# Tuning a minibinder against a gammaproteobacterial endonuclease

The target is an endonuclease, a nucleic-acid-cutting enzyme, from Gammaproteobacteria; the sequence used may cover just one domain.

Target sequence: MNWSVYIIIASDHSLYTGITTDICRRWKQHSDGKGGARYFRGRKPTWLAYFEPGHDRSTASRREAEIKKWPKQKKQALLQSDSNQVSQLNGLLPTAT

Starting binder, 94 residues: QNFDVAIAVAILQSLFGFSAKEVRELFKKMSKDELERFAEKLSKLADEILRVRDKLSKEELKEIFKNHPSPEEGLKALAKKLKELLEKEEAENQ

Modelled complex:
């Protein structure tokens, strides 16, 4: 029920947008390469840069689709916006290369 | 925006616990050229930060930048702290 929208900075400098009900599990899947998105087969997730909780599935899906249409510069600006709550993930640490 | 700036934002928020407002306030203390240099230097420290990330409290990291007159002096203090932690980690592993 509690869906979140997130953005990962990948090793090729691209921005990956996704949705999940469990950001810790999803980050681990992408980082370990076990059950993560195919997007990360040729590039590594380096930083979880954006976290927008409080969605249901429908609103998360619409937000994801909206963000995916944005140019990269607009996605980067979102990282500094007040909608970003990634700092509240105290127990979730990014993985190095 | 420079890719290094995007990485610097991610480091400050994900590891250091800065809110988006705190990041924006920190960045306002710097000219555009200063911010680009700050972001480049911070991004180059990323591997060291990640190696010792479980030994860095978010409160300690915020205090590094809060207790210095400029973000550049804060960055120097961060680099010194990382060196200290890496040396301690090596000693504990031997």
């Amino acid at each position: 029920m509690n869906w979140s929208v997130y953005i990962i900075i990948a090793s090729d400098h691209s921005l990956y947008t996704g949705i999940t009900t469990d950001i810790c599990r999803r980050w681990k899947q992408h980082s370990d390469g076990k059950g993560g998105a195919r997007y990360f087969r040729g590039r590594k997730p380096t930083w979880l840069a954006y976290f927008e909780p409080g969605h249901d599935r429908s609103t998360a899906s619409r937000r994801e689709a909206e963000i995916k249409k944005w140019p990269k510069q607009k996605k980067q600006a979102l990282l500094q916006s007040d909608s970003n709550q990634v700092s509240q993930l105290n127990g979730l640490l990014p993985t190095a290369t | 925006q420079n890719f290094d700036v995007a990485i610097a934002v991610a480091i400050l928020q994900s590891l250091f616990g800065f809110s988006a407002k705190e990041v924006r306030e920190l960045f306002k203390k710097m000219s555009k050229d200063e911010l680009e240099r700050f972001a480049e230097k911070l991004s180059k420290l990323a591997d060291e930060i990640l190696r010792v990330r479980d030994k860095l409290s978010k409160e300690e990291l915020k205090e590094i930048f809060k207790n210095h007159p400029s973000p550049e002096e804060g960055l120097k203090a961060l680099a010194k702290k990382l060196k200290e932690l890496l040396e301690k980690e090596e000693a504990e592993n031997q």

The site on the target combines strand residues, including Trp47 to Ala49, a helix carrying Gln76, Leu79 and Gln80, and loops around Asp82 and Leu93. All structures and binding effects here are model predictions, and experiments might show something different.

Each trial mutates the binder and compares the variant with the parent, the best design so far. Mutations are carried forward only when the variant becomes the new parent.

## Trial 1: p.Gly17Ala and p.Leu50Met

The binder's loop residue Gly17 grazes target Ser87, while Leu50, in helix 3, rests against target Trp47 and Pro94. The variant shows much poorer predicted binding.

Ala17 only brushes target Ser87 and Asn90, Met50 finds no stable partner, and binder Ser14 loses its hydrogen bond to the target's Leu48 backbone. Lost packing or a stiffer loop could be responsible; the pair cannot be separated.

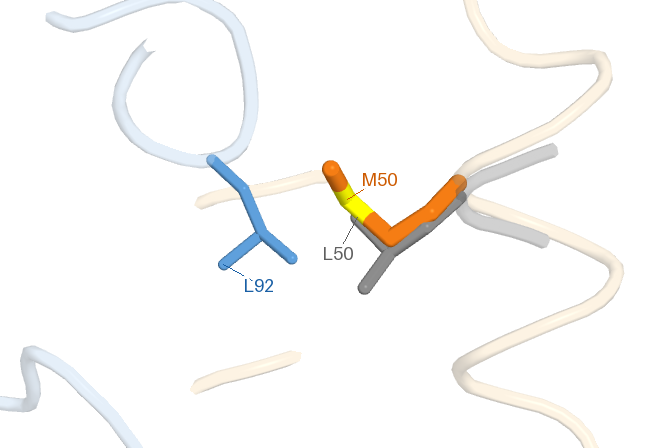
The p.Leu50Met site near target Leu92, with the old binder overlaid on the new pose: old side chain gray, new one orange, target residues blue. Only one of the repeated predictions is pictured each time, with dashes for its possible hydrogen bonds; a bond that most other predictions lack is treated as absent in the text.

## Trial 2: p.Ile11Arg

Ile11, in binder helix 1, lies against target Trp47. The variant's predicted binding is far weaker than the parent's.

It cannot be placed reliably on the target. A long, charged side chain probably makes a poor substitute for compact hydrophobic packing against this ring.

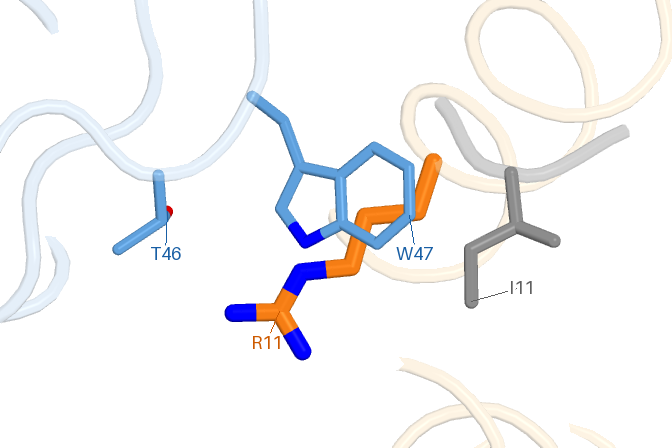
p.Ile11Arg overlaid on the parent's pose, with target Thr46 and Trp47.

## Trial 3: p.Lys21Glu and p.Arg24Val

In binder helix 2, Lys21 grazes target Asp82, while Arg24 forms a salt bridge with it and hydrogen-bonds to the target's Gln80 backbone. With both mutations, predicted binding drops sharply.

No dependable pose emerges. Valine can make neither of arginine's bonds, and glutamate may repel Asp82, so either could contribute.

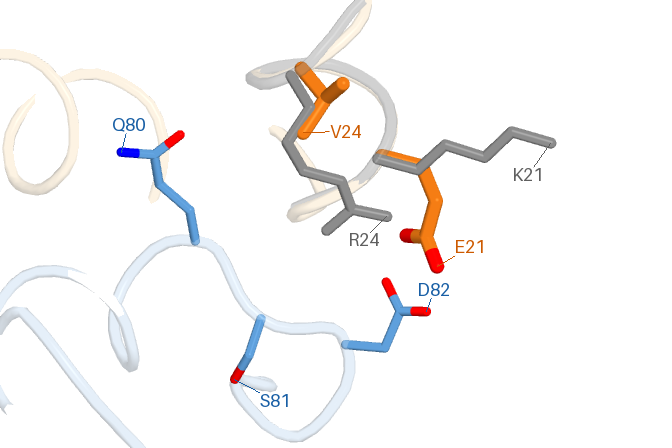
p.Lys21Glu and p.Arg24Val overlaid on the parent's pose, with target Gln80, Ser81 and Asp82.

## Trial 4: p.Ala6Asn and p.Val9His

In binder helix 1, Ala6 sits against target Gln76, and Val9 against target Leu79 and Gln80. This variant shows poorer predicted binding.

Asn6 only skims target Ile9 and Gln76, and His9 keeps Gln80 but not Leu79. Binder Arg53 gains a hydrogen bond to the target's Gly91 backbone, but the Ser14 bond and binder Phe27's contact with Gln80 disappear. One or both larger side chains may shift the helix.

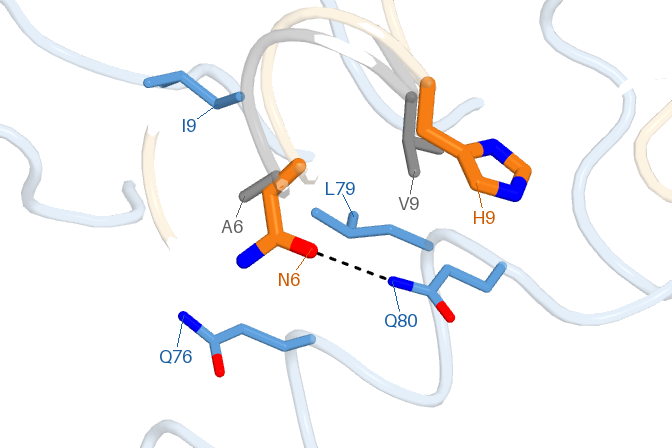
p.Ala6Asn and p.Val9His, with target Ile9, Gln76, Leu79 and Gln80.

## Trial 5: p.Ala10Asp

Ala10, in binder helix 1, nestles against target Trp47 and Ala49. The variant's computed binding is much weaker than the parent's.

Its position on the target becomes uncertain. Burying a carboxylate against nonpolar residues strips away its water without offering a partner, which likely explains the loss.

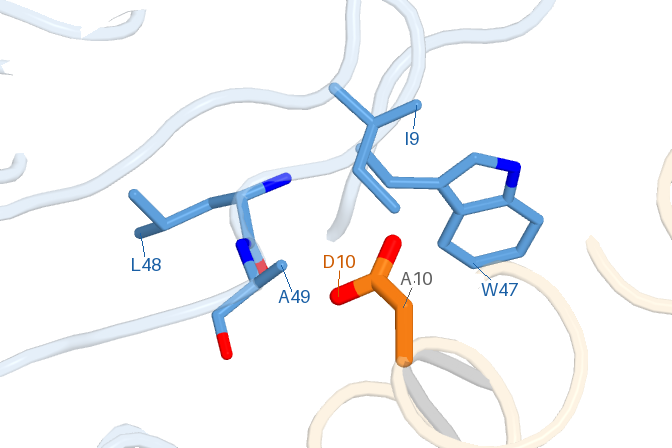
p.Ala10Asp overlaid on the parent's pose, with target Ile9, Trp47, Leu48 and Ala49.

## Trial 6: p.Gln13Tyr and p.Phe27Thr

Gln13, in binder helix 1, hydrogen-bonds to the target's Leu79 backbone and touches Val86; Phe27, in helix 2, leans on target Gln80. With these mutations, predicted binding is far down on the parent.

No convincing complex is found. Tyrosine may be too bulky to reproduce the backbone bond, and threonine too short to reach Gln80, but their separate effects are unknown.

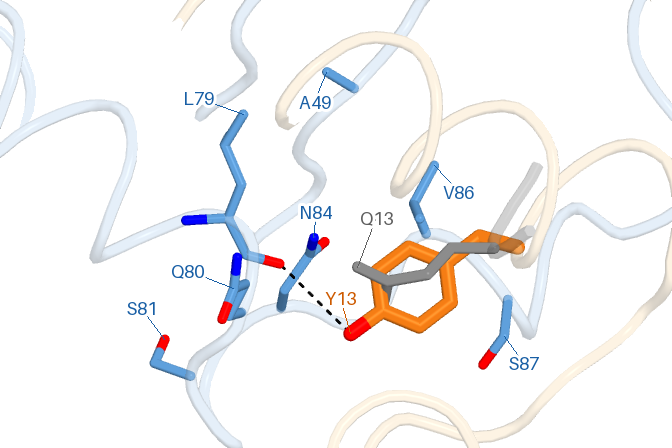
p.Gln13Tyr, with target residues including Leu79, Gln80 and Val86.

## Trial 7: p.Leu15Pro

Leu15, in binder helix 1, contacts target Trp47. The proline variant shows weaker predicted binding.

Pro15 still meets Trp47, but the Ser14 hydrogen bond goes, as does binder Ala20's contact with target Ser81. Proline lacks the amide hydrogen that helices rely on, so local distortion is a plausible cause.

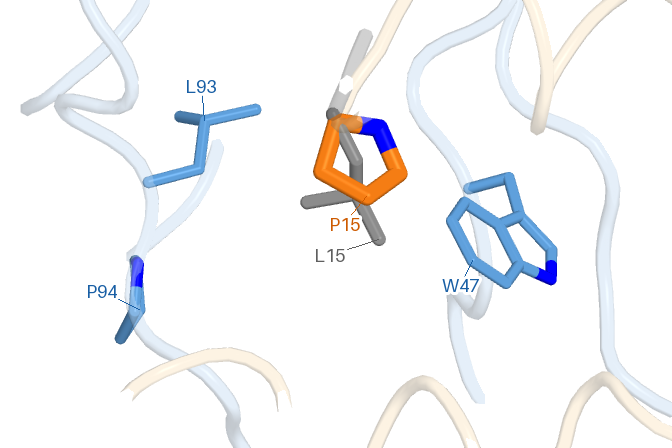
p.Leu15Pro, with target Trp47, Leu93 and Pro94.

## Trial 8: p.Gln1Leu and p.Arg24Trp

The binder's terminal Gln1 just reaches target Gln73, while Arg24 bonds to target Gln80 and Asp82. Modelled binding for this variant is far weaker than for the parent.

There is no trustworthy pose. Tryptophan cannot form the salt bridge, making it the likelier cause, although the leucine is not tested separately.

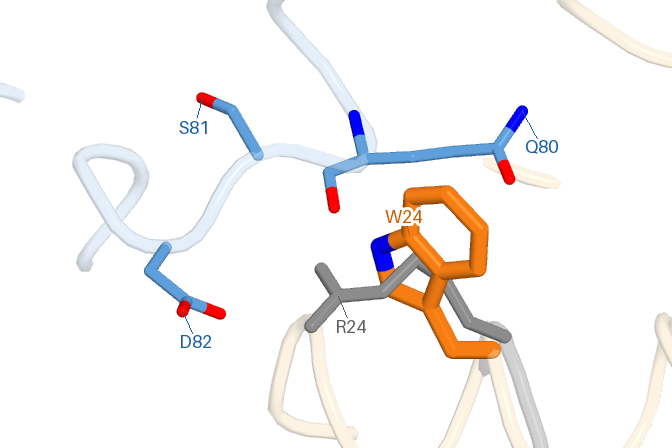
p.Arg24Trp overlaid on the parent's pose, with target Gln80, Ser81 and Asp82.

## Trial 9: p.Arg53His

Arg53, in binder helix 3, lies against target Leu93. With histidine here, predicted binding goes up, and the variant becomes the parent.

His53 touches the same leucine, so the contacts alone do not explain the gain. A compact, mostly neutral ring may suit this hydrophobic neighbor better than a flexible, charged chain.

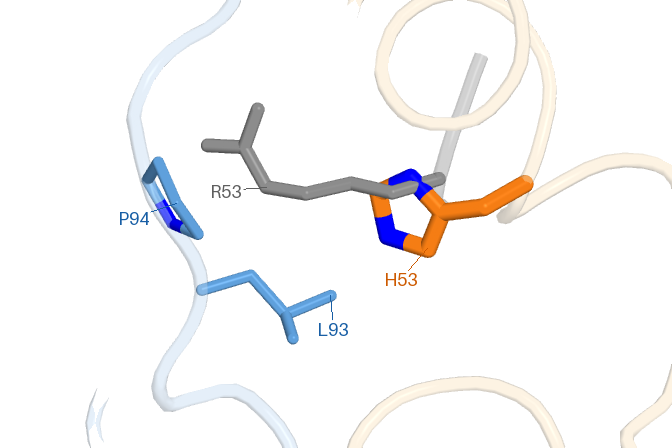
p.Arg53His, with target Leu93 and Pro94.

## Trial 10: p.Phe3Asp and p.Leu50Val

Phe3, in binder helix 1, rests on target Ile9 and His13; in this parent, Leu50 touches target Trp47, Leu93, Pro94 and Ala96. The variant shows better predicted binding and becomes the parent, retaining His53.

Asp3 keeps the His13 contact and adds a salt bridge to target Lys72 and a hydrogen bond to target Gln76. The smaller Val50 keeps Trp47 and Pro94. The new polar bonds offer a plausible explanation, but the gain belongs to the pair.

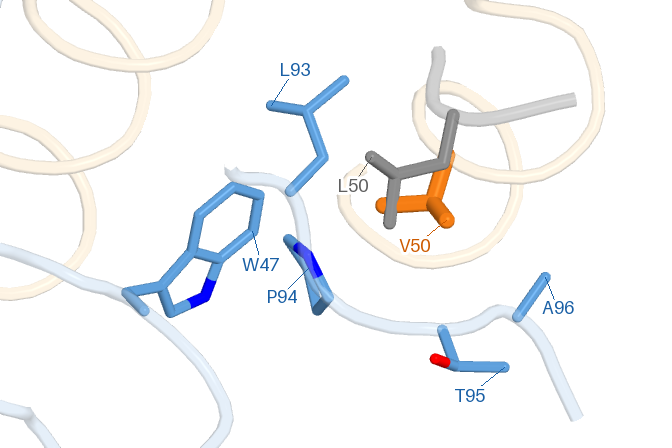
p.Leu50Val, with target Trp47 and Leu93 to Ala96.

## Trial 11: p.Asp3Phe and p.His53Arg

These mutations restore the binder's original residues in place of Asp3, which bonds to target Lys72 and Gln76, and His53, which touches target Leu93. Predicted binding is much weaker than the parent's.

Phe3 returns to target Ile9 and His13 without the polar bonds, and Arg53 makes no lasting contact. Binder Leu15 also loses target Leu93, and binder Lys58 its hydrogen bond to the target's Leu89 backbone. Val50 evidently cannot sustain the predicted gains alone.

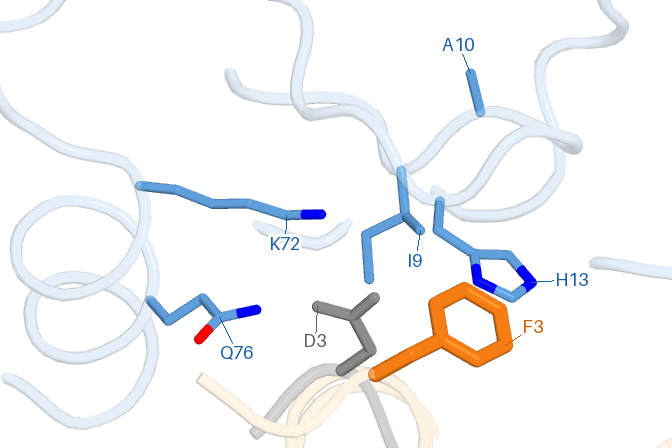
p.Asp3Phe, with target Ile9, Ala10, His13, Lys72 and Gln76.

## Trial 12: p.Asp3Ala and p.Ile11Leu

Binder Asp3 engages target His13, Lys72 and Gln76, and Ile11 sits against target Trp47. With both replaced, computed binding falls steeply.

Ala3 retains only His13, while Leu11 still meets Trp47. Binder Ile7 moves from His13 to Trp47, and the Ser14 bond and Leu15's contact with target Leu93 vanish. Losing aspartate's bonds may matter, as may leucine's different branching.

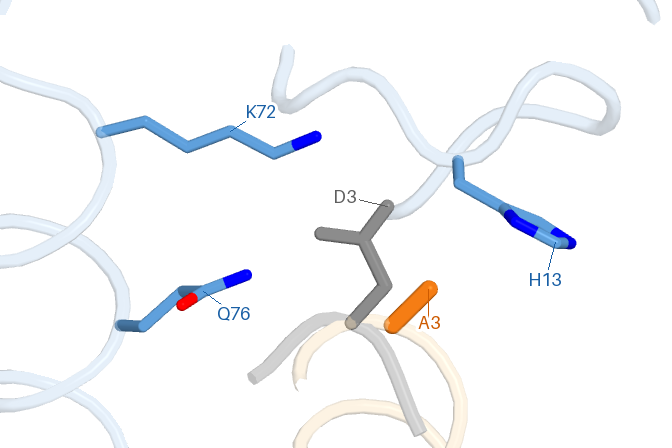
p.Asp3Ala, with target His13, Lys72 and Gln76.

## Trial 13: p.Val9Ser

Binder Val9 lies against target Leu79 and Gln80. The serine variant shows essentially unchanged predicted binding, so the parent stays.

Ser9 only grazes those residues, and the Ser14 bond and Leu15's contact with target Leu93 are lost. However, binder Ile7 gains target Trp47, and binder Gln13 hydrogen-bonds to target Asn84. These changes may offset one another.

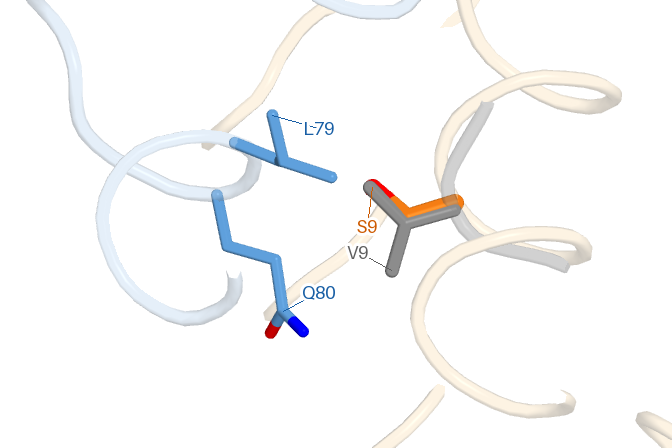
p.Val9Ser, with target Leu79 and Gln80.

## Trial 14: p.Arg24Met

Binder Arg24 bonds to the target's Gln80 backbone and Asp82 side chain. The methionine variant's expected binding is far weaker than the parent's.

It has no reliable placement. Methionine is long and flexible too, so this single mutation suggests that arginine's charged, hydrogen-bonding tip is what matters, consistent with the valine and tryptophan variants.

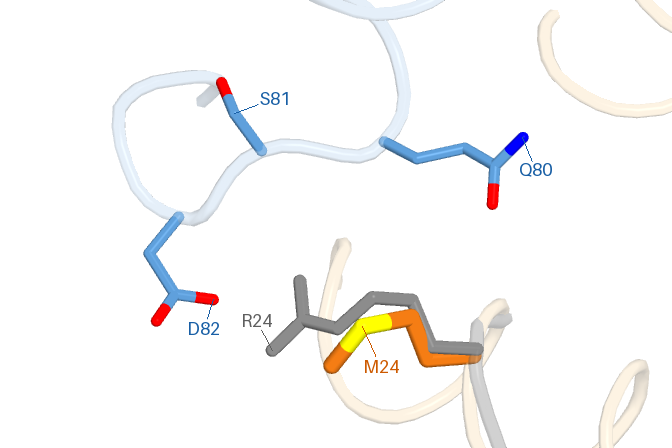
p.Arg24Met overlaid on the parent's pose, with target Gln80, Ser81 and Asp82.

## Trial 15: p.Ala20Lys

Ala20, in binder helix 2, tucks against target Gln80 and Ser81. With lysine here, predicted binding is sharply down.

The binder no longer settles into a clear pose. Although target Asp82 offers an opposite charge nearby, there is probably too little room for a long side chain.

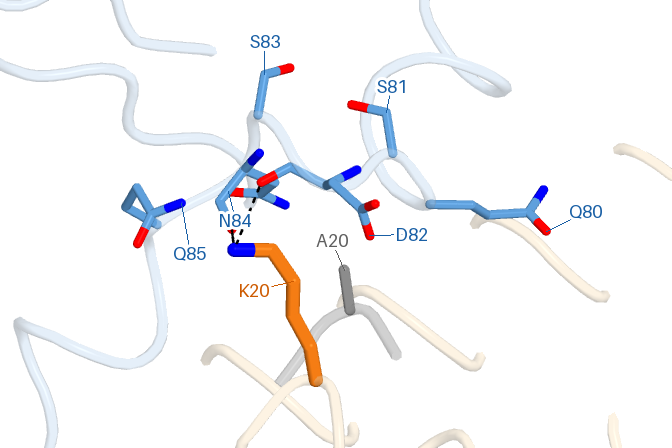
p.Ala20Lys, with the target stretch from Gln80 to Gln85.

## Trial 16: p.Asp3Thr and p.Ala20Tyr

Binder Asp3 bonds to target Lys72 and Gln76, while Ala20 sits against target Gln80 and Ser81. This variant shows much poorer predicted binding.

Its pose is unresolved. Threonine cannot make the salt bridge, and tyrosine may crowd the surface as lysine seems to; either could account for the result.

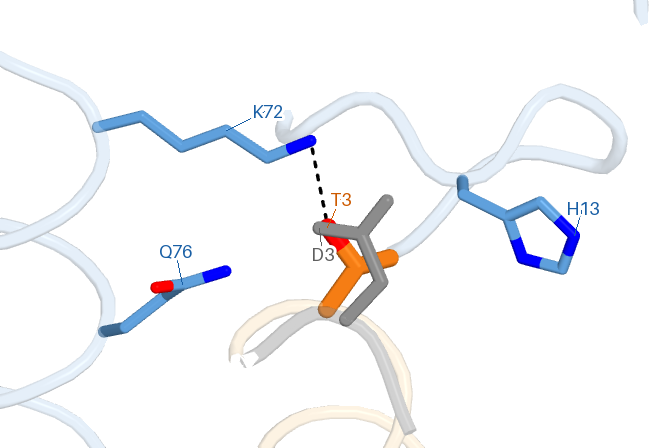
p.Asp3Thr, with target His13, Lys72 and Gln76.

## Trial 17: p.Ser14Trp

Ser14, in binder helix 1, hydrogen-bonds to the target's Leu48 backbone. The variant's predicted binding is on par with the parent's, and the parent is kept.

Trp14 spreads across target Trp27, Trp47, Leu48, Val86, Leu92, Leu93 and Pro94. Binder Ile7 gains Trp47, while Leu15 loses Leu93. The added packing may merely compensate for the lost bond and contact: a larger contact area need not improve a design.

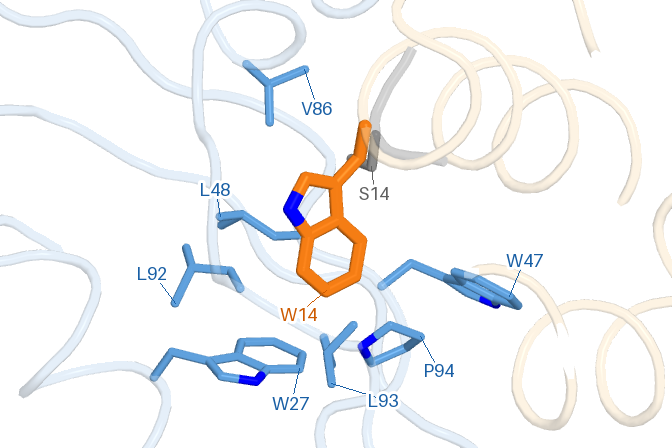
p.Ser14Trp, with target Trp27, Trp47, Leu48, Val86 and Leu92 to Pro94.

## The resulting design

The best design comes from trial 10 and carries p.Phe3Asp, p.Leu50Val and p.Arg53His. It is predicted to bind far better than the starting binder, with a confidently modelled interface.

Final sequence: QNDDVAIAVAILQSLFGFSAKEVRELFKKMSKDELERFAEKLSKLADEIVRVHDKLSKEELKEIFKNHPSPEEGLKALAKKLKELLEKEEAENQ

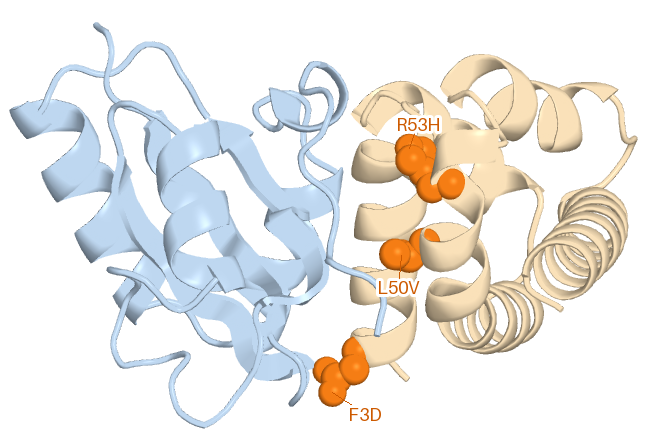
The final complex, with the target pale blue, the binder pale orange and side chains that differ from the start as orange spheres.

## What this target wants from a binder

Around target Trp47, the predictions favor nonpolar binder residues: Ala10, Ile11 and Leu15, with Val50 alongside. They disfavor aspartate at 10, arginine at 11 and proline at 15. Against target Leu93, histidine at 53 is preferred to arginine.

At the target's Gln80 to Asp82 stretch, they favor a small residue at binder position 20 and arginine at 24, so avoid bulk at the former and hydrophobic replacements at the latter. Aspartate at binder position 3 complements target Lys72 and Gln76, although its support comes entirely from paired mutations. The same caution applies to Val50 and to keeping Ala6, Gln13 and Phe27.

Binder positions 9 and 14 look more forgiving, accepting serine and tryptophan respectively without predicted gain, and the Ser14 hydrogen bond appears dispensable. Overall, the predictions favor close nonpolar packing, flanked by charges that each meet a partner and have room to fit.